Reading the interface of a minibinder for AmpD

The starting design is a 94-residue minibinder modelled against AmpD, an N-acetylmuramyl-L-alanine amidase from Bacillota. Its second helix lies across a patch of target loops, with its first helix and nearby loops touching the edges. All structures and outcomes here come from computation, with no assay behind them.

Target: MIYQSEPSMVSRSGWGARSATNNLVNLGSKQYIVIHHAGDANDNIVKVYPDEKAAMKRYQEIHMDSNGWADIGYHYCVGIKGTILQGRNDTKEGVHTPGYNYCSIAVMIHGNYDIRSLTSTQKSKLVSLLAWLCYTNNISPSKIYGHGDLASSSCPGSSVKSQLSSIRGLVMNKLYPQPEN

Starting design: MSEVVTNNRSLMAQARAVYEALRDADTLLLIFRDEDGRTFTFRVNPRRHRNPQSFAEEVSQALLDLVGLDPDSQAPDGRLPYPLLVRVIVLDDR

Here is the predicted structure of the unmutated complex.
């Protein structure tokens, strides 16, 4: 693997994250990266909160106040404009994929990808984030899965699911570039 | 242990209580039933968890996945239309 720089991202303080309400469990083994979408009905969260920081705060509020979780369940998000936002500290277990939280990093894309399309900007930012995560954690791009590949779920939506193979290939090319003229 | 759960805080409290009672079990089978009598069943391993909150979080996420509930359809007061936990079966014989 060749070096991958950490992509620019909005920190927890940068989007106004609340502190976790309980002690989080340390994430020991990082074997998978699992791709999610928010999946909100009628794309409602991103329509009401078109500002990516505000949407991120709303997703944390849902997870903490509606679901009763200690923090937002995802480690990283990609917003509707392609901004990368830090979620739960990736040294801690997320809440995103039953049976896999103990061994995986979660990346969630804001919006519902059964009704919206993944944009080229979002895809480019997602690929940069995934390449960095694979590099820093020694994870093969072949271990990038959609939520529905590992659990009974339609997540991460049709527009993302249909592109997972292309995304893995783009990440592979960043990690193992071929000499070309 | 079949009390009616009317919000997600009750589900989280029940799941934490299950963990406190059965944390040493190898595998639990959790059985939920909705108002239409449909059952939803899944396995959890309490020994993978180090605290009740972590266990309850996995249970709630697994139930959401299984029933297909949309997280953004939740009521503003934090209530979820969860099926009721009706049975816990310990699957380890040791």
């Amino acid at each position: 693997m060749i070096y991958q720089s950490e992509p620019s991202m909005v920190s927890r303080s940068g989007w106004g994250a609340r502190s976790a309400t309980n002690n989080l469990v340390n994430l020991g083994s990082k074997q998978y990266i699992v791709i999610h979408h928010a999946g909100d009905a009628n794309d409602n969260i991103v329509k009401v909160y078109p500002d990516e920081k505000a949407a991120m705060k709303r997703y944390q509020e849902i997870h903490m106040d509606s679901n009763g979780w200690a923090d937002i369940g995802y480690h990283y998000c990609v917003g509707i404009k392609g901004t990368i936002l830090q979620g739960r500290n990736d040294t801690k277990e997320g809440v995103h994929t039953p049976g896999y939280n103990y061994c995986s990093i979660a990346v969630m894309i804001h919006g519902n990808y059964d009704i919206r399309s993944l944009t080229s900007t979002q895809k480019s930012k997602l690929v940069s984030l995934l390449a960095w995560l694979c590099y820093t954690n020694n994870i093969s791009p072949s271990k990038i899965y959609g939520h529905g590949d590992l659990a009974s779920s339609s997540c991460p939506g049709s527009s993302v699911k249909s592109q997972l193979s292309s995304i893995r290939g783009l990440v592979m090319n960043k990690l193992y570039p071929q000499p070309e003229n | 242990m079949s009390e009616v759960v009317t919000n997600n805080r009750s589900l989280m409290a029940q799941a934490r209580a299950v963990y406190e009672a059965l944390r040493d079990a190898d595998t639990l089978l959790l059985i939920f039933r909705d108002e239409d009598g449909r059952t939803f069943t899944f396995r959890v391993n309490p020994r993978r968890h180090r605290n009740p909150q972590s266990f309850a979080e996995e249970v709630s996420q697994a139930l959401l996945d299984l029933v297909g509930l949309d997280p953004d359809s939740q009521a503003p007061d934090g209530r979820l239309p969860y099926p009721l936990l009706v049975r816990v079966i310990v699957l380890d014989d040791r």

On the binder's second helix, Glu57 forms a salt bridge with target Arg88, Ser60 hydrogen bonds to target Trp69, and Gln61, Ala62 and Asp65 meet target Pro98. Every edit is made in the binder, and each design is built from and compared with the running best, initially the starting design.

1. Gln53Tyr/Ser60Leu alters the second helix, where Gln53 touches target Asn22 and hydrogen bonds to the backbone of target Gly68, and Ser60 bonds to target Trp69. Is this design predicted to bind worse than the running best? Yes, worse, and it has no reliable pose. Added bulk or lost hydrogen bonds could be responsible, but the two edits cannot be separated.

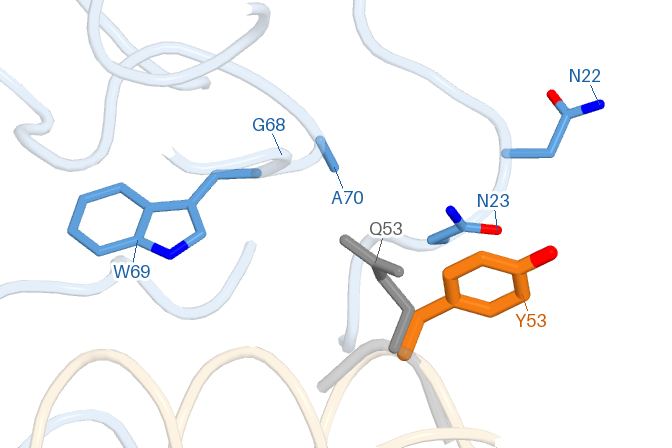
Gln53Tyr near target Asn22, Gly68 and Trp69, with the old side chain gray, the new one orange and target residues blue. Dashes in these pictures mark polar contacts in a single prediction; some don't hold up in repeat predictions, and the text doesn't count them.

2. Asp70Gly removes a loop side chain that only grazes target Gly39, Asp40 and Ala41. Could you say whether the change is favourable? It is predicted to be about neutral. Glycine makes no lasting contact, which suggests that the aspartate contributes little in this pose.

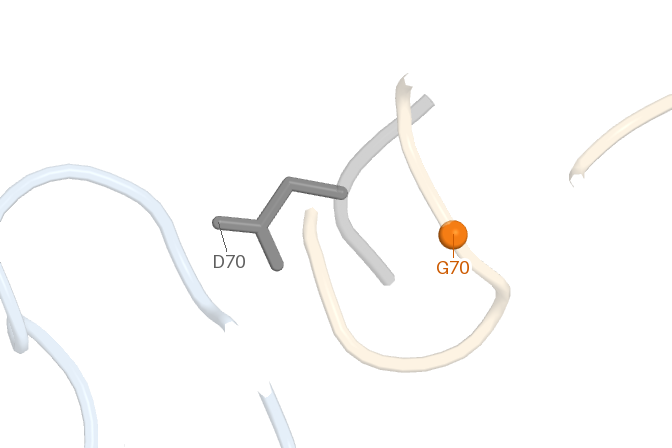
Asp70Gly, with the old binder laid onto the new pose and no target residue close enough to draw.

3. Asp65Asn changes a second-helix residue that rests against target Pro98 and hydrogen bonds to target His147. What is the predicted consequence? Decline. The complex can no longer be placed with confidence. Asparagine keeps the size but loses the charge, so the carboxylate may matter beside the histidine.

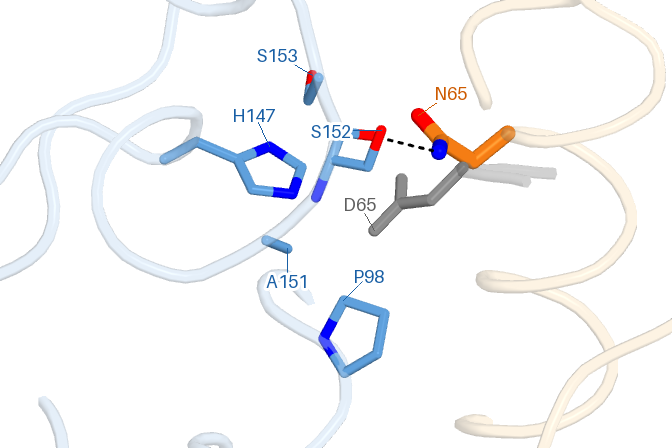
Asp65Asn near target Pro98, His147 and Ala151.

4. Ser60Asp replaces the small hydroxyl that bonds to target Trp69. What does it do to predicted affinity? It reduces it, leaving the pose uncertain. Both the charged aspartate and the earlier, paired leucine are larger than serine, so this spot may need a small, neutral, polar side chain.

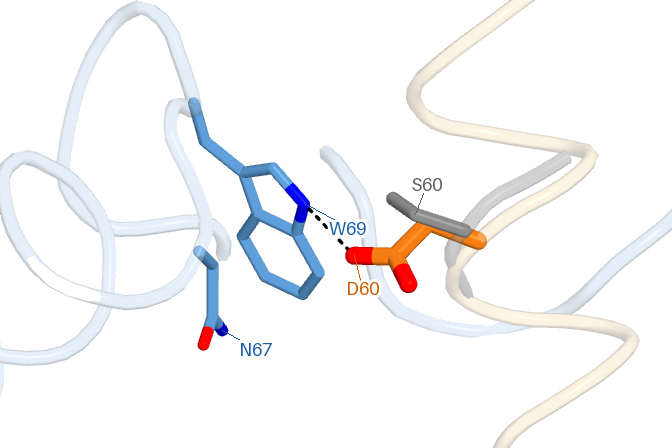
Ser60Asp beside target Asn67 and Trp69.

5. Asp72Ala trims a loop residue that brushes target Asp40 and Ile45. Is the binder likely to become stickier? No, predicted binding is about unchanged. Alanine skims those same residues and target Ile62, while binder Glu58 gains a hydrogen bond to the backbone of target Gly99. So loose a contact probably offers little to lose, and the starting design remains the running best.

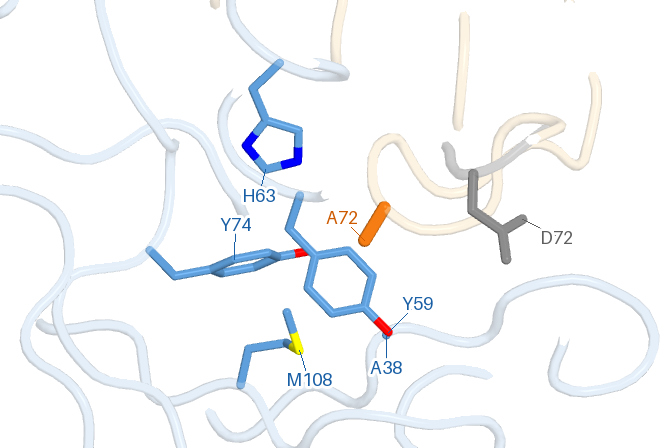
Asp72Ala near target Ala38, Tyr59, His63 and Tyr74, with the old binder laid onto the new pose.

6. Met12Thr shortens a first-helix side chain that lies against target Gly68 and Trp69. Would you expect it to destabilise the complex? Yes, the modelled complex is weaker, and no dependable pose emerges. Threonine probably cannot span the gap that methionine fills, and it is also less suited to a helix.

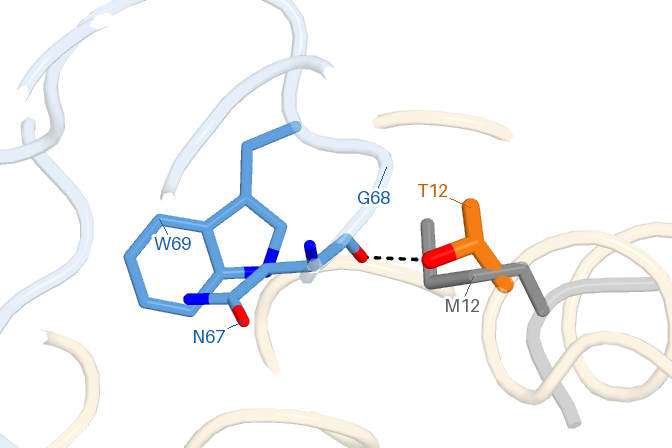
Met12Thr near target Asn67, Gly68 and Trp69.

7. Gln61Ile changes the second-helix residue nestled among target Trp69, His96 and Pro98. Is this design predicted to bind worse? No, it is far better, and it becomes the running best. Isoleucine keeps those neighbours and adds target Val95. Binder Glu58 gains hydrogen bonds to target Asn101 and the backbone of target Gly99, and binder Asp70 gains one to the backbone of target Asp40. A branched hydrocarbon plausibly suits this largely nonpolar pocket better than an amide, helping the surrounding interface settle.

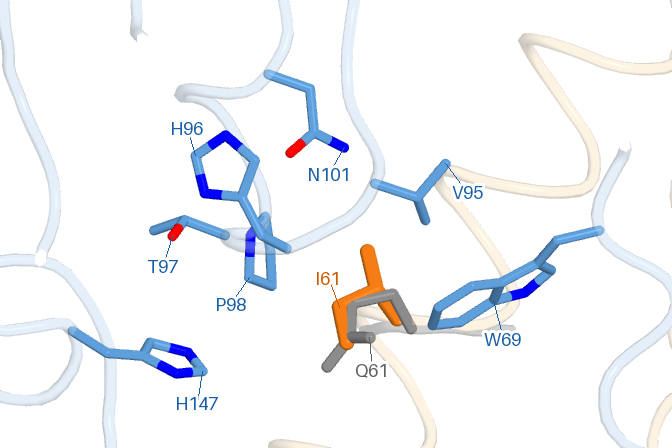
Gln61Ile among target Trp69, Val95, His96 and Pro98.

8. Ala62Met enlarges the next residue along the helix, which touches target Pro98. Is that a favourable change? No, the prediction is unfavourable. Methionine still meets the proline, and binder Gln74 gains target Ile62, but binder Arg48 loses target Tyr102 and binder Asp70 loses target Gly39 and Asp40. The extra bulk may shift the helix enough to loosen distant contacts.

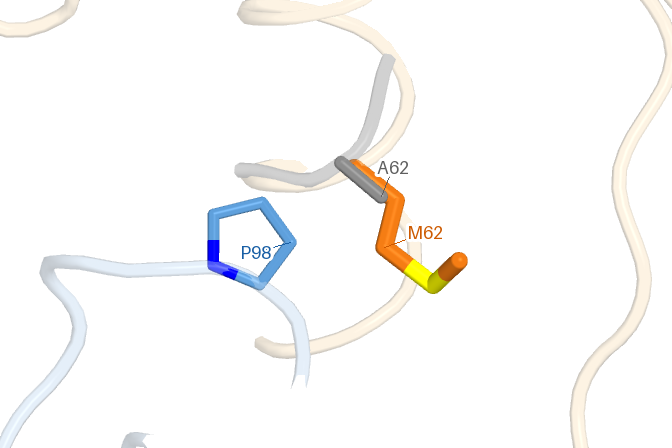
Ala62Met beside target Pro98.

9. Asn8Glu/Asp70Trp changes Asn8, a first-helix neighbour of target Asn67, and Asp70, which now touches target Gly39 and bonds to the backbone of target Asp40. Which word describes the predicted effect? Decline. Glu8 finds no stable partner, Trp70 trades the old contacts for target His147, and binder Gln53 leaves target Asn22. The new charge, the large ring or both could be to blame.

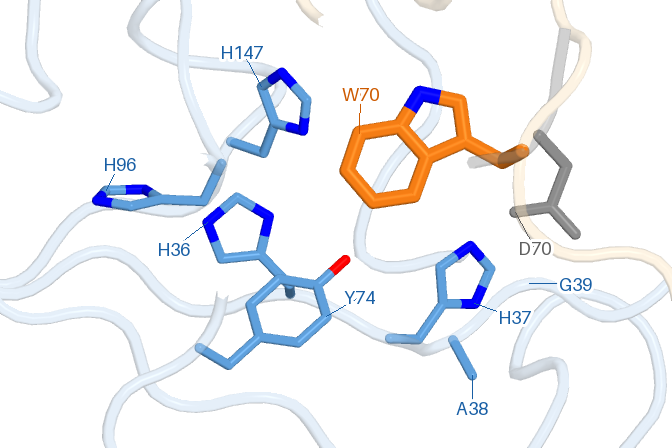
Asp70Trp near target His37, Gly39, His96 and His147.

10. Leu64Tyr puts a ring on the second helix, where leucine only just reaches target Trp69. What happens to predicted affinity? It stays about the same. Tyrosine lies against target Asn67 and Trp69, but binder Gln53 loses target Asn22 and binder Asp70 loses its packing with target Gly39. The gains and losses may cancel, and leucine is kept.

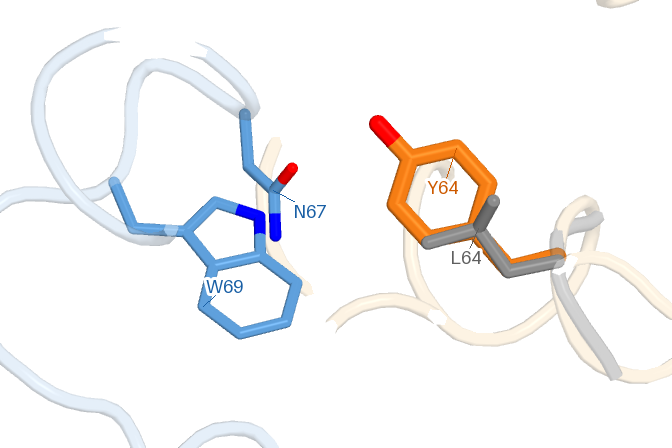
Leu64Tyr beside target Asn67 and Trp69.

11. Asp70Asn removes the charge from the loop residue next to target Gly39 and Asp40. Is the binder likely to be stickier? No, the prediction is essentially unchanged. Asparagine hydrogen bonds to the backbone of target Ala38 and Gly39 instead. As the earlier glycine also suggests, the charge seems dispensable, though aspartate stays in the running best.

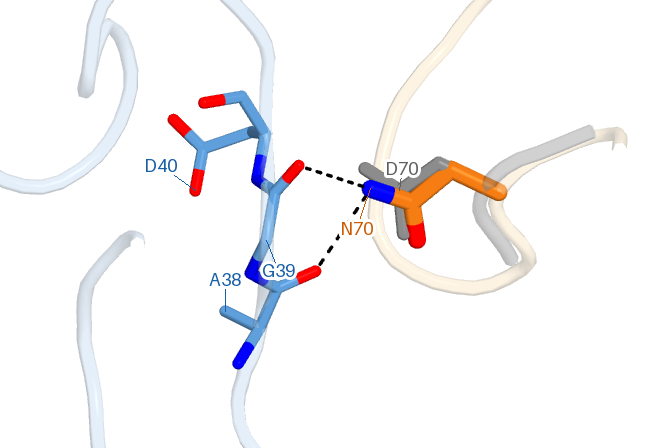
Asp70Asn beside target Ala38, Gly39 and Asp40.

12. Arg48Val/Gln53Leu makes two polar residues nonpolar: Arg48, in a loop against target Tyr102, and Gln53, which touches target Asn22 and bonds to the backbone of target Gly68. Would you expect a less stable complex? Yes, that is the prediction. Val48 has no regular contact, and Leu53 meets target Asn22 and Ala70 without the hydrogen bond. Binder Asp70 and Tyr82 gain bonds to the backbone of target Gly39 and Asn67 respectively, apparently too little to compensate. Either edit could carry the cost.

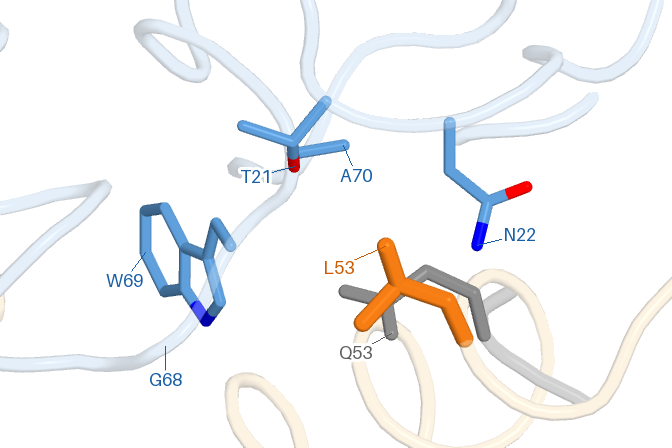
Gln53Leu near target Asn22, Gly68 and Ala70.

13. Ile61Tyr places an aromatic ring where isoleucine sits among target Trp69, Val95, His96 and Pro98. Is predicted binding worse than in the running best? Yes, it is worse. Tyrosine keeps those neighbours, reaches target His147 and hydrogen bonds to the backbone of target His96. However, binder Asp65 loses target Pro98 and His147, and binder Glu58 loses target Asn101. The ring appears to make its own contacts at its neighbours' expense.

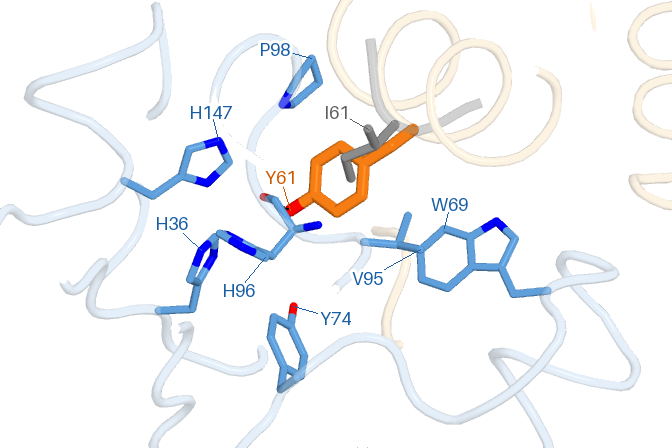
Ile61Tyr among target Trp69, Val95, His96, Pro98 and His147.

14. Ile61Val shortens the isoleucine in that same pocket by one carbon. Would you call this favourable? No, it is predicted to be unfavourable. Valine retains target Val95, His96 and Pro98 but no longer reaches target Trp69. Taken with glutamine and tyrosine, this suggests that the pocket selects for both nonpolar character and a close fit.

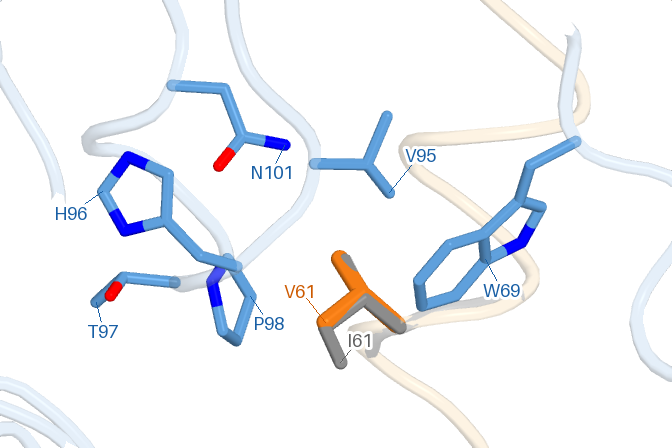
Ile61Val near target Trp69, Val95, His96 and Pro98.

15. Asn8Ala/Ser54Thr changes Asn8, which touches target Asn67, and Ser54, a second-helix residue that grazes target Val25 and Glu93. What is the predicted result? Improvement, making this the running best. Both new residues keep their predecessors' contacts. Binder Val4 gains target Ser66, binder Asn51 gains target Val25, and binder Asp70 bonds to the backbone of target Gly39, while binder Met12 loses target Trp69. Alanine's preference for helices might help, but the local contacts do not explain the gain, and neither edit can be credited alone.

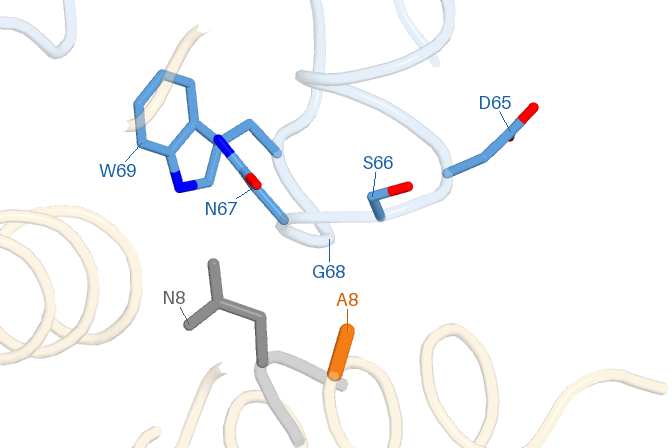
Asn8Ala near target Ser66, Asn67 and Gly68.

16. Arg9Lys/Gln74Met changes Arg9, a first-helix residue with no lasting target contact, and Gln74, a loop residue now hydrogen bonded to target Arg58. What does this do to predicted affinity? It lowers it. Lys9 is likewise unengaged, and Met74 only brushes target Arg58 and Ile62. Binder Val4, Arg48 and Asn51 lose their links to target Ser66, Tyr102 and Val25 respectively. The missing glutamine bond is a plausible cause, though the lysine may contribute.

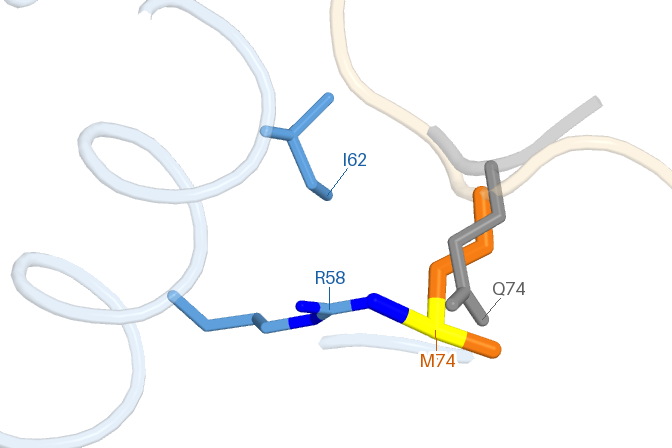
Gln74Met near target Arg58 and Ile62.

The best design overall is design 15, carrying Asn8Ala/Ser54Thr/Gln61Ile. It has a confidently modelled interface and is predicted to bind far better than the starting design.

Final design: MSEVVTNARSLMAQARAVYEALRDADTLLLIFRDEDGRTFTFRVNPRRHRNPQTFAEEVSIALLDLVGLDPDSQAPDGRLPYPLLVRVIVLDDR

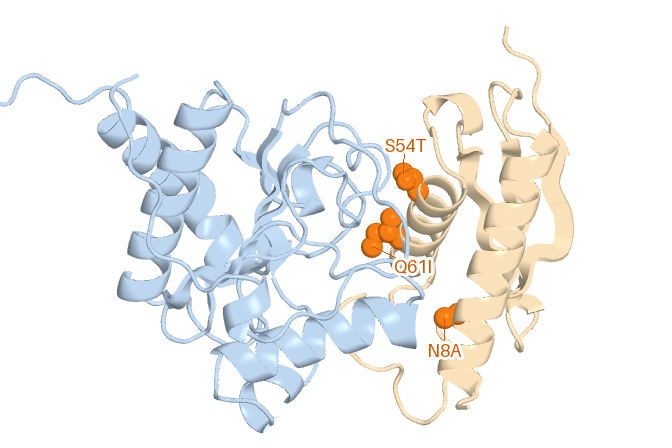
The whole final complex, with the target pale blue, the binder pale orange and the side chains that differ from the start as orange spheres.

For this target, the predictions favor a helix anchored by a medium-sized nonpolar side chain at binder position 61, among target Trp69, Val95, His96 and Pro98. Isoleucine does best, with glutamine apparently too polar, valine too short and tyrosine too large. Around it they favor a small hydroxyl at binder position 60, a small residue at 62, a carboxylate at 65 and a long, flexible side chain at 12. Binder Glu57 and Glu58 supply polar links to target Arg88 and Asn101, although neither is tested by an edit.

At the edges, the favored binder keeps Arg48, Gln53 and Gln74 as hydrogen-bonding partners and adds Ala8 with Thr54, all on the evidence of paired edits. Binder position 64 tolerates tyrosine, and 70 tolerates glycine or asparagine. Position 72 tolerates alanine in the starting pose, but its aspartate bonds to target His63 and Tyr74 in the final one, so that freedom may not carry over. The predictions argue against crowding the central helix, neutralising binder Asp65, shortening binder Met12, or trading polar contacts at the rim for nonpolar side chains.